Engineer: The target is a cyclic nucleotide-binding domain-containing protein from Enterobacterales, possibly just one domain of it.

Target sequence: MKNINDSALKERFILTNRLSAIINPSLLATLRLVKIDAGEYLMTQNTYLTHLYFLVDGKLQVERHNPNGTHAVYSFETPFSVVGEMELFSIKKSKAVGSVQALTDSWLLTLPVEAVKEHAMNDPAFLLFMCQNLSHKLLHNSLIHSSGAISVESKLRKFLLIKTQNEGATIQLEKRESLAAMLGVSVRQLNRALIKLAQQGIIQHKNKTLKVINPVRLSDFPADKSELV

The starting minibinder has 80 residues: GDDSDFSEEERELLEFILEILESLIKLLKKILKEGKLSEKDKLIIKDVLEMLILMYFIFEGKMNELNDEKEKARKKKSKK

Here is the predicted structure of the unmutated complex.
């Protein structure tokens, strides 16, 4: 991996990908353009994260090595994408959970992790972008979409509990199609779950307004996880 | 590979994802409580927080599903 000292190219990647909307001036000053050759590793599993990376050209492969010596490919990264965001938010050591290999010659913009932790962890624009990027990756991850996923009722109960904490016992629901899409269920499944909760006396549903009668009965969290809601 | 090895790898990744989500949820809650934010930024962070909590629930459910499958397999072997 080598630094690319081409200020015009670096500025073009910054502008093309609108990085100034995500990265404040203090961080922008630390940004470097680097190239990695096809076949080289950007990150190695179980090593400390040193930089946050923005893929601006090329293609990367994310893989994990199993204890038995085999490995699995979990995703491919294409421009524009972020690498290292999951490790950035780790409480403990920020160690890479997987190895990242360039499949083609690739160009990245880099930020030192120390600078990110110093200057960006309270920046709403940065955090919003990182959360949106992480959410996009995880929602498209096959682990979420496997069969035997959490029941429609459990998803709905959790969603309503969160809404109650933000809006109080009387909440306004999104359009059925939008809410069903957000929960990854059909409108028919959503309506059936709403009817079931109403029959149980947990909610009252009238038009677009929902009143939570007993918010304690919405909760299915373990006690040690009640803080998250 | 061994099916138990793949299931254990998947469990480890899910545990890491849950740790990340918990850490980020706590960070955003702290910023909402202590930060000097515009009302626009507060609404955006609240929406993101709701999404992260839902994702935590979904991944926790997947973890529980894997644990239940492993427990069923263990009981099946012990009956022989």
């Amino acid at each position: 991996m080598k630094n690319i000292n081409d200020s015009a190219l670096k500025e073009r990647f910054i502008l093309t990908n609108r990085l100034s909307a995500i990265i404040n001036p203090s961080l922008l000053a630390t940004l470097r353009l680097v190239k990695i050759d096809a076949g080289e590793y950007l990150m190695t599993q179980n090593t400390y994260l040193t930089h946050l990376y923005f893929l601006v050209d090329g293609k990367l492969q994310v893989e994990r090595h199993n204890p038995n010596g085999t490995h699995a490919v979990y995703s491919f990264e294409t421009p524009f994408s972020v690498v290292g965001e999951m490790e950035l938010f780790s409480i403990k050591k920020s160690k890479a959970v997987g190895s990242v290999q360039a499949l083609t010659d690739s160009w990245l913009l880099t930020l030192p992790v120390e600078a990110v932790k110093e200057h960006a962890m309270n920046d709403p624009a940065f955090l919003l972008f990182m959360c949106q990027n992480l959410s996009h990756k995880l929602l498209h991850n096959s682990l979420i979409h496997s069969s035997g996923a959490i029941s429609v009722e459990s998803k709905l109960r959790k969603f309503l509990l969160i809404k109650t904490q933000n809006e109080g016992a009387t909440i306004q629901l999104e359009k059925r199609e939008s809410l069903a899409a957000m929960l990854g269920v059909s409108v028919r499944q959503l309506n059936r779950a709403l009817i079931k909760l109403a029959q149980q006396g947990i909610i009252q549903h009238k038009n677009k307004t929902l009143k939570v009668i007993n918010p304690v009965r919405l909760s299915d969290f373990p006690a040690d996880k009640s803080e998250l809601v | 590979g061994d099916d138990s090895d793949f299931s254990e790898e998947e469990r480890e990744l899910l545990e890491f994802i849950l740790e990340i989500l918990e850490s980020l949820i706590k960070l955003l809650k702290k910023i909402l409580k202590e930060g000097k934010l515009s009302e626009k930024d507060k609404l955006i962070i609240k929406d993101v927080l709701e999404m992260l909590i839902l994702m935590y629930f979904i991944f926790e459910g997947k973890m529980n599903e894997l644990n239940d499958e492993k427990e069923k397999a263990r009981k099946k072997k012990s009956k022989k």

Where does it sit?

Analyst: Its two helices lie across target helices and loops, covering hydrophobic Met86, Phe89, Leu127, Leu138 and Ile162, with charged Arg64 and Lys163 nearby. The structures, and every verdict on binding, are computed rather than measured. The best design so far serves as the template.

Engineer: If we swap in p.Ile20Val+p.Leu24Arg, does the binder hold on differently?

Analyst: Yes, it is predicted to lose hold, so the template stays. Binder Ile20 and Leu24 normally flank target Phe89, with Leu24 also against Cys131. The mutant has no reliable placement, but burying arginine's charge there is plausibly costly.

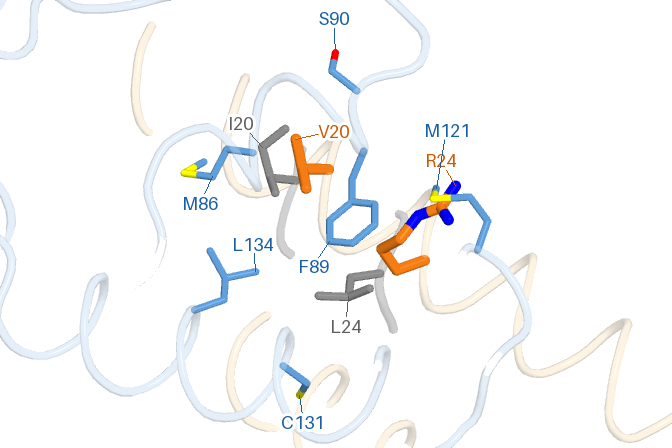
The p.Ile20Val+p.Leu24Arg sites, with old side chains gray, new ones orange, and target residues including Met86, Phe89 and Cys131 blue. In every panel, a dashed line is a polar contact in that particular model; a bond that most other predictions lack is treated as absent in the text.

Engineer: With p.Lys29Gln+p.Met51Asn, would binding get stronger?

Analyst: No, it is expected to weaken, and neither mutation is kept. Binder Lys29 hydrogen-bonds to the target's tail backbone, and Met51 rests against target Ser135. The mutant's position is uncertain; losing either the charge or the hydrophobic bulk could be responsible.

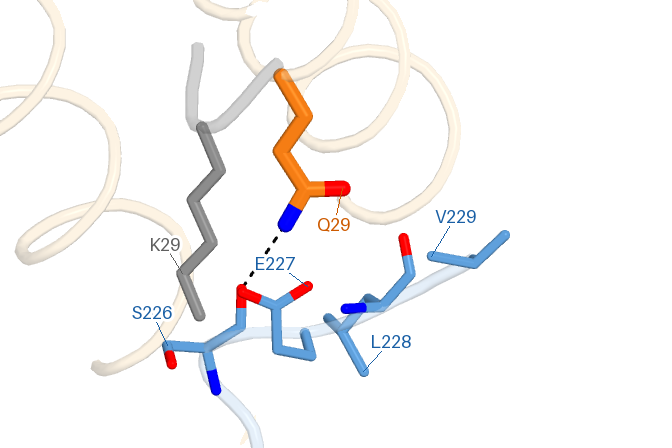
The p.Lys29Gln site with target Glu227, Leu228 and Val229.

Engineer: True or false: with p.Leu14Gln+p.Glu22Leu, it binds less well than the template.

Analyst: False; predicted binding is about equal, so the template stands. Gln14 grazes target Leu143, while Leu22 settles against target Leu228, which glutamate only brushed. Extra hydrophobic contact with the tail brings no evident gain.

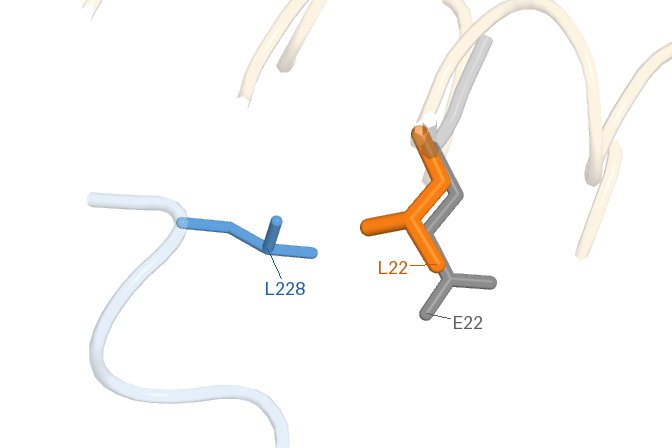
The p.Glu22Leu site with target Leu228.

Engineer: Tell me what p.Glu19Pro+p.Glu65Asp does to affinity.

Analyst: It lowers predicted affinity, and we drop both. Binder Glu19 hydrogen-bonds to target Ser90 and the Ile91 backbone, whereas Glu65 only skims the target loop around Gly148. No dependable pose emerges. Proline is the likelier problem, since it cannot make those bonds and disrupts helices.

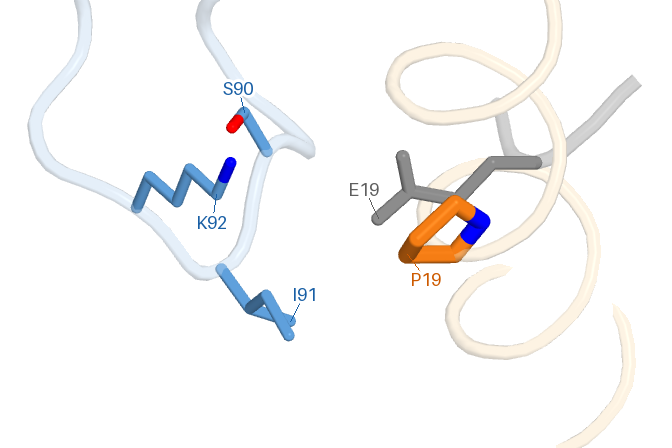
The p.Glu19Pro site with target Ser90, Ile91 and Lys92.

Engineer: Does p.Phe16Tyr+p.Glu65Met weaken or strengthen the grip?

Analyst: Neither, in the model, so nothing carries forward. Tyr16 keeps target Val97, trades Met86 and Glu87 for Ser90, and hydrogen-bonds to the Lys95 backbone. Met65 leans on target Ser147 and Ala149. The gains and losses may cancel.

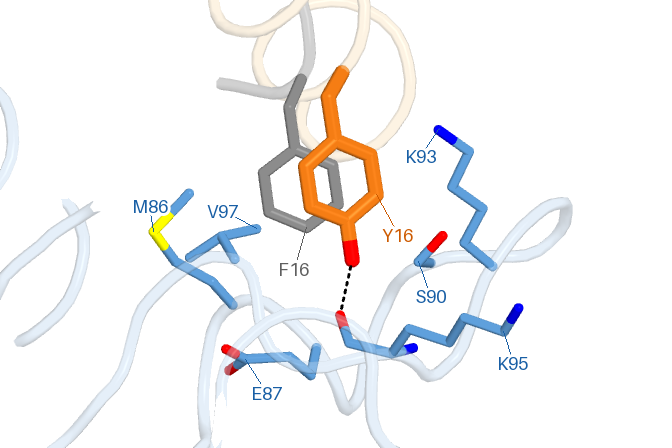
The p.Phe16Tyr site with target Met86, Ser90, Lys95 and Val97.

Engineer: Does swapping in p.Leu27Ile+p.Phe59Leu alter the hold?

Analyst: Not really; the prediction is much as before, as is the template. Binder position 27 shifts from target Leu127 to Phe89, and the smaller Leu59 loses target Leu138. That aromatic contact seems dispensable in this pairing.

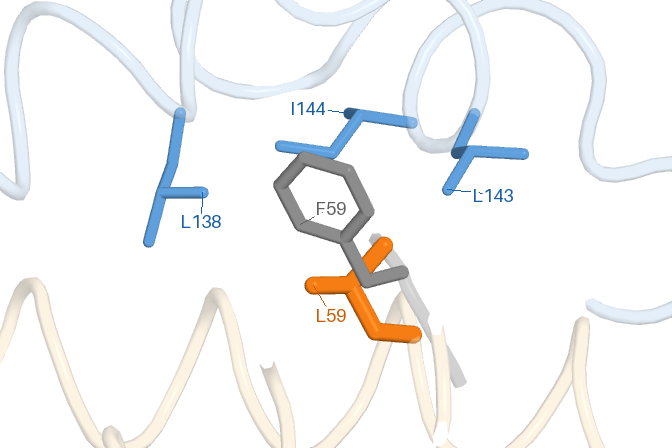
The p.Phe59Leu site with target Leu138, Leu143 and Ile144.

Engineer: If the binder carried p.Glu10Phe+p.Leu27Phe, would it bind more strongly?

Analyst: No, predicted binding is far weaker, and both are discarded. Binder Glu10 has no stable partner, while Leu27 meets target Leu127. A rigid ring at 27 might crowd that spot, but without a trustworthy pose, Phe10 cannot be ruled out.

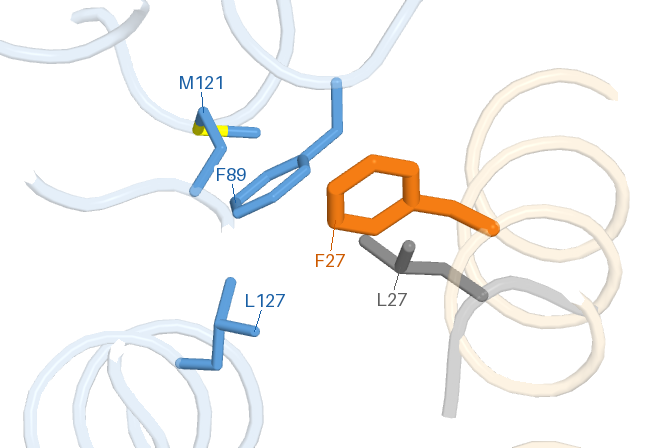
The p.Leu27Phe site with target Phe89, Met121 and Leu127.

Engineer: True or false: p.Glu12Tyr+p.Ile44Trp binds less well than the template.

Analyst: False; it is expected to bind about as well, and the template remains. Tyr12 replaces a salt bridge to target Arg64 with contact against Arg64 and Lys93. Trp44 meets target Leu128 just as isoleucine does, so its bulk finds no new partner.

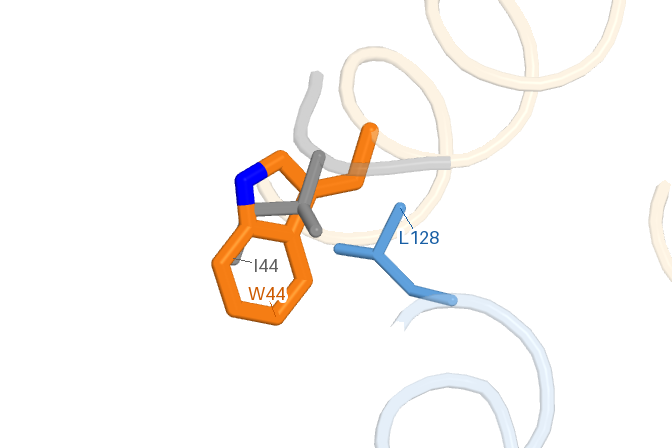
The p.Ile44Trp site with target Leu128.

Engineer: What does p.Phe16Trp+p.Ile58Leu do to affinity?

Analyst: It leaves predicted affinity about level, so we keep the template. Trp16 retains phenylalanine's partners, adds target Lys93 and hydrogen-bonds to Ser90. Binder position 58 goes from brushing target Ile150 to lying against Lys155. Binder Glu50 also nears target Glu167, a repulsion that might offset the additions.

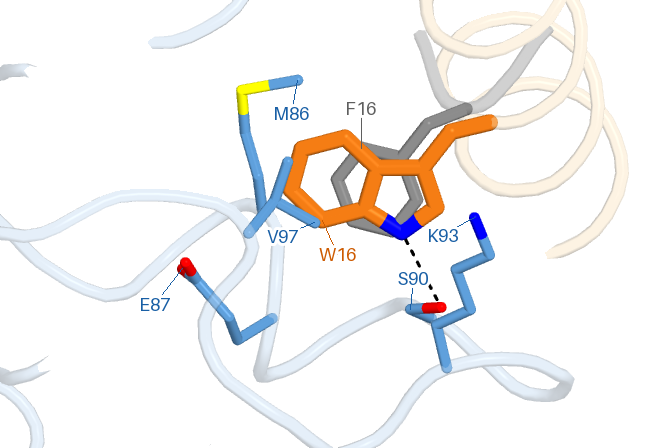
The p.Phe16Trp site with target Met86, Glu87, Ser90, Lys93 and Val97.

Engineer: Is the grip weaker or stronger with p.Ile20Val+p.Phe57Tyr?

Analyst: Stronger, by prediction, and this mutant becomes the template. Val20 keeps target Met86 and Ser90 but leaves Phe89; Tyr57 keeps target Ile150 and Lys158. Binder Leu13 gains target Leu143, and Glu19 nestles against Ser90, though these shifts don't clearly explain the gain. Since valine is acceptable here, Arg24 probably caused the first mutant's loss.

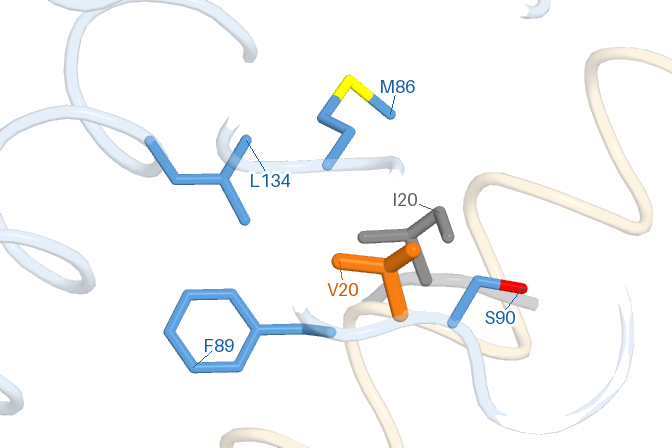
The p.Ile20Val site with target Met86, Phe89, Ser90 and Leu134.

Engineer: If we swap in p.Glu9Thr+p.Ser23Gly, does it hold differently?

Analyst: Not appreciably in the prediction, so neither stays. Thr9 gives up the salt bridge to target Arg64, and Gly23, like serine, only grazes target Phe89 and Ile91. Binder Glu19 exchanges its Ser90 hydrogen bond for a salt bridge to target Lys92, perhaps compensating.

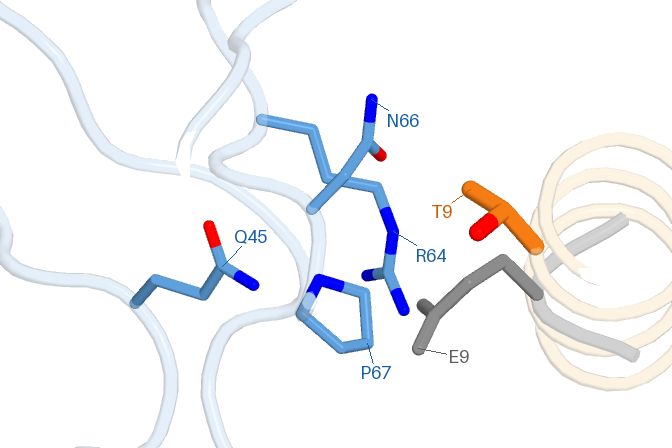
The p.Glu9Thr site with target Arg64, Asn66 and Pro67.

Engineer: Would p.Glu9His+p.Glu65Asp make binding stronger?

Analyst: No, computed binding stays about the same, and we pass over both. His9 replaces the salt bridge with hydrogen bonds to target Arg64 and Asn66. The shorter Asp65 loses a hydrogen bond to target Ser147. Its tolerance here further implicates proline in the earlier pairing.

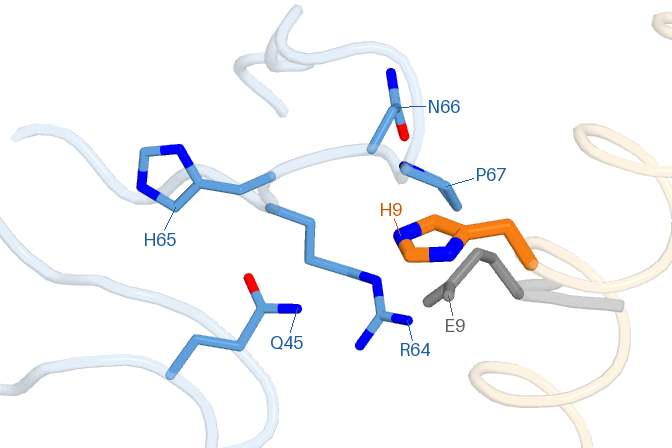
The p.Glu9His site with target Arg64, Asn66 and Pro67.

Engineer: True or false: p.Phe6Trp+p.Glu60Lys binds less well than the template.

Analyst: False; modelled binding is comparable, and the template holds. Trp6 spreads over target Asn66, Thr70, His71 and Ala72, where phenylalanine just brushes Asn66, without evident benefit. Neither Glu60 in this template nor Lys60 has a steady partner, which may explain why charge reversal is tolerated.

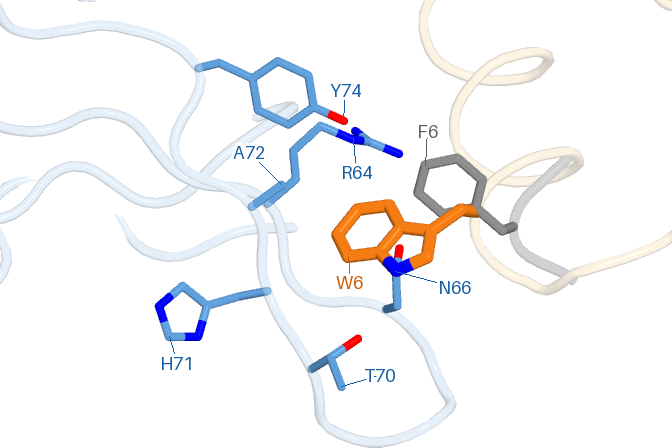
The p.Phe6Trp site with target Asn66, Thr70, His71 and Ala72.

Engineer: Tell me how p.Leu27Arg+p.Ile58Leu affects affinity.

Analyst: It raises predicted affinity, and both enter the template. Arg27 keeps target Phe89, adds Met121 and Leu127, and hydrogen-bonds to Asn122 and the Met121 backbone. Its flexible stem can lie along hydrophobic groups while its tip reaches polar ones. Leu58 keeps isoleucine's partners, target Ile144 and Lys155. That favors arginine as the cause, though it is never tested alone.

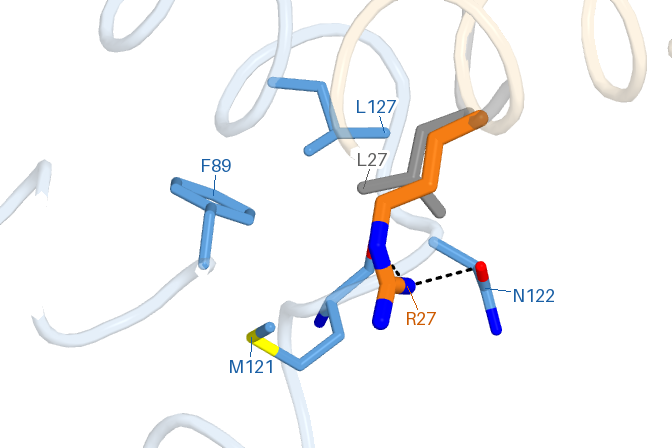
The p.Leu27Arg site with target Phe89, Met121, Asn122 and Leu127.

Engineer: Does p.Gly35Tyr+p.Lys62Glu weaken or strengthen the grip?

Analyst: It strengthens the predicted grip, and both are kept. In the binder's loop, Gly35 has no steady contact, whereas Tyr35 rests on target Pro124 and hydrogen-bonds to the Asn122 backbone. Lys62 already bonds to target Ser146, but Glu62 lies along Ile144 through Ser147, bonding to both serines' side chains and backbones. A carboxylate suits such hydroxyl and amide donors. Either mutation may contribute.

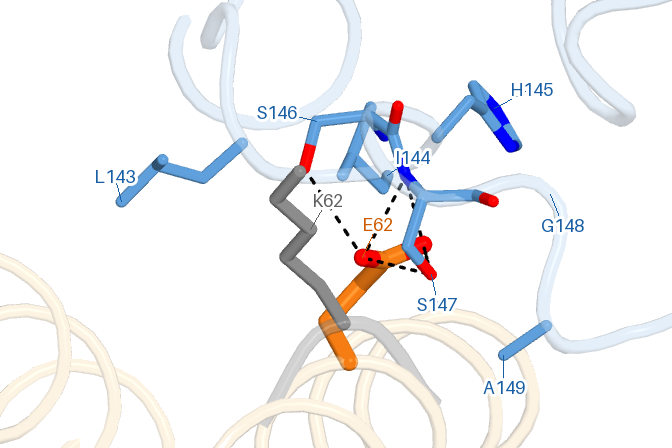
The p.Lys62Glu site with the target loop from Leu143 to Ala149.

Engineer: Which design is best overall?

Analyst: The one carrying p.Ile20Val+p.Leu27Arg+p.Gly35Tyr+p.Phe57Tyr+p.Ile58Leu+p.Lys62Glu. Its predicted binding is far better than the start's, with a confidently modelled interface.

Final sequence: GDDSDFSEEERELLEFILEVLESLIKRLKKILKEYKLSEKDKLIIKDVLEMLILMYYLFEGEMNELNDEKEKARKKKSKK

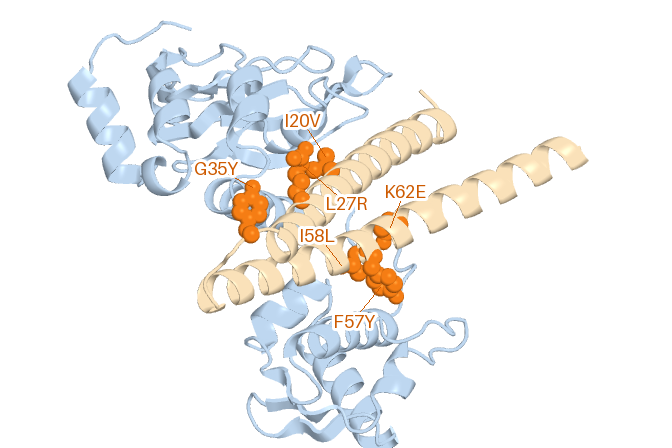
The final complex, with target pale blue, binder pale orange, and side chains differing from the start as orange spheres.

Engineer: What does this target want from a binder?

Analyst: The predictions favor a hydrophobic center: an aromatic at binder position 16 and aliphatic residues at 17, 20, 21, 24, 28 and 55, covering target Met86, Phe89, Cys131 and Leu138. On the second helix, Tyr57 and Leu58 meet target Ile150 and Ile144, and Glu50 pairs with target Lys163.

Around that center, they favor side chains that hydrogen-bond to target loops: Glu19 near Ser90, Arg27 and Tyr35 near Asn122, and Glu62 at Ser146 and Ser147. Larger rings at binder positions 6, 12, 16 and 44 bring no evident benefit.

They argue against arginine at 24, proline at 19, and the pairs Gln29 with Asn51 and especially Phe10 with Phe27. Every mutation comes paired, so individual roles remain inferences.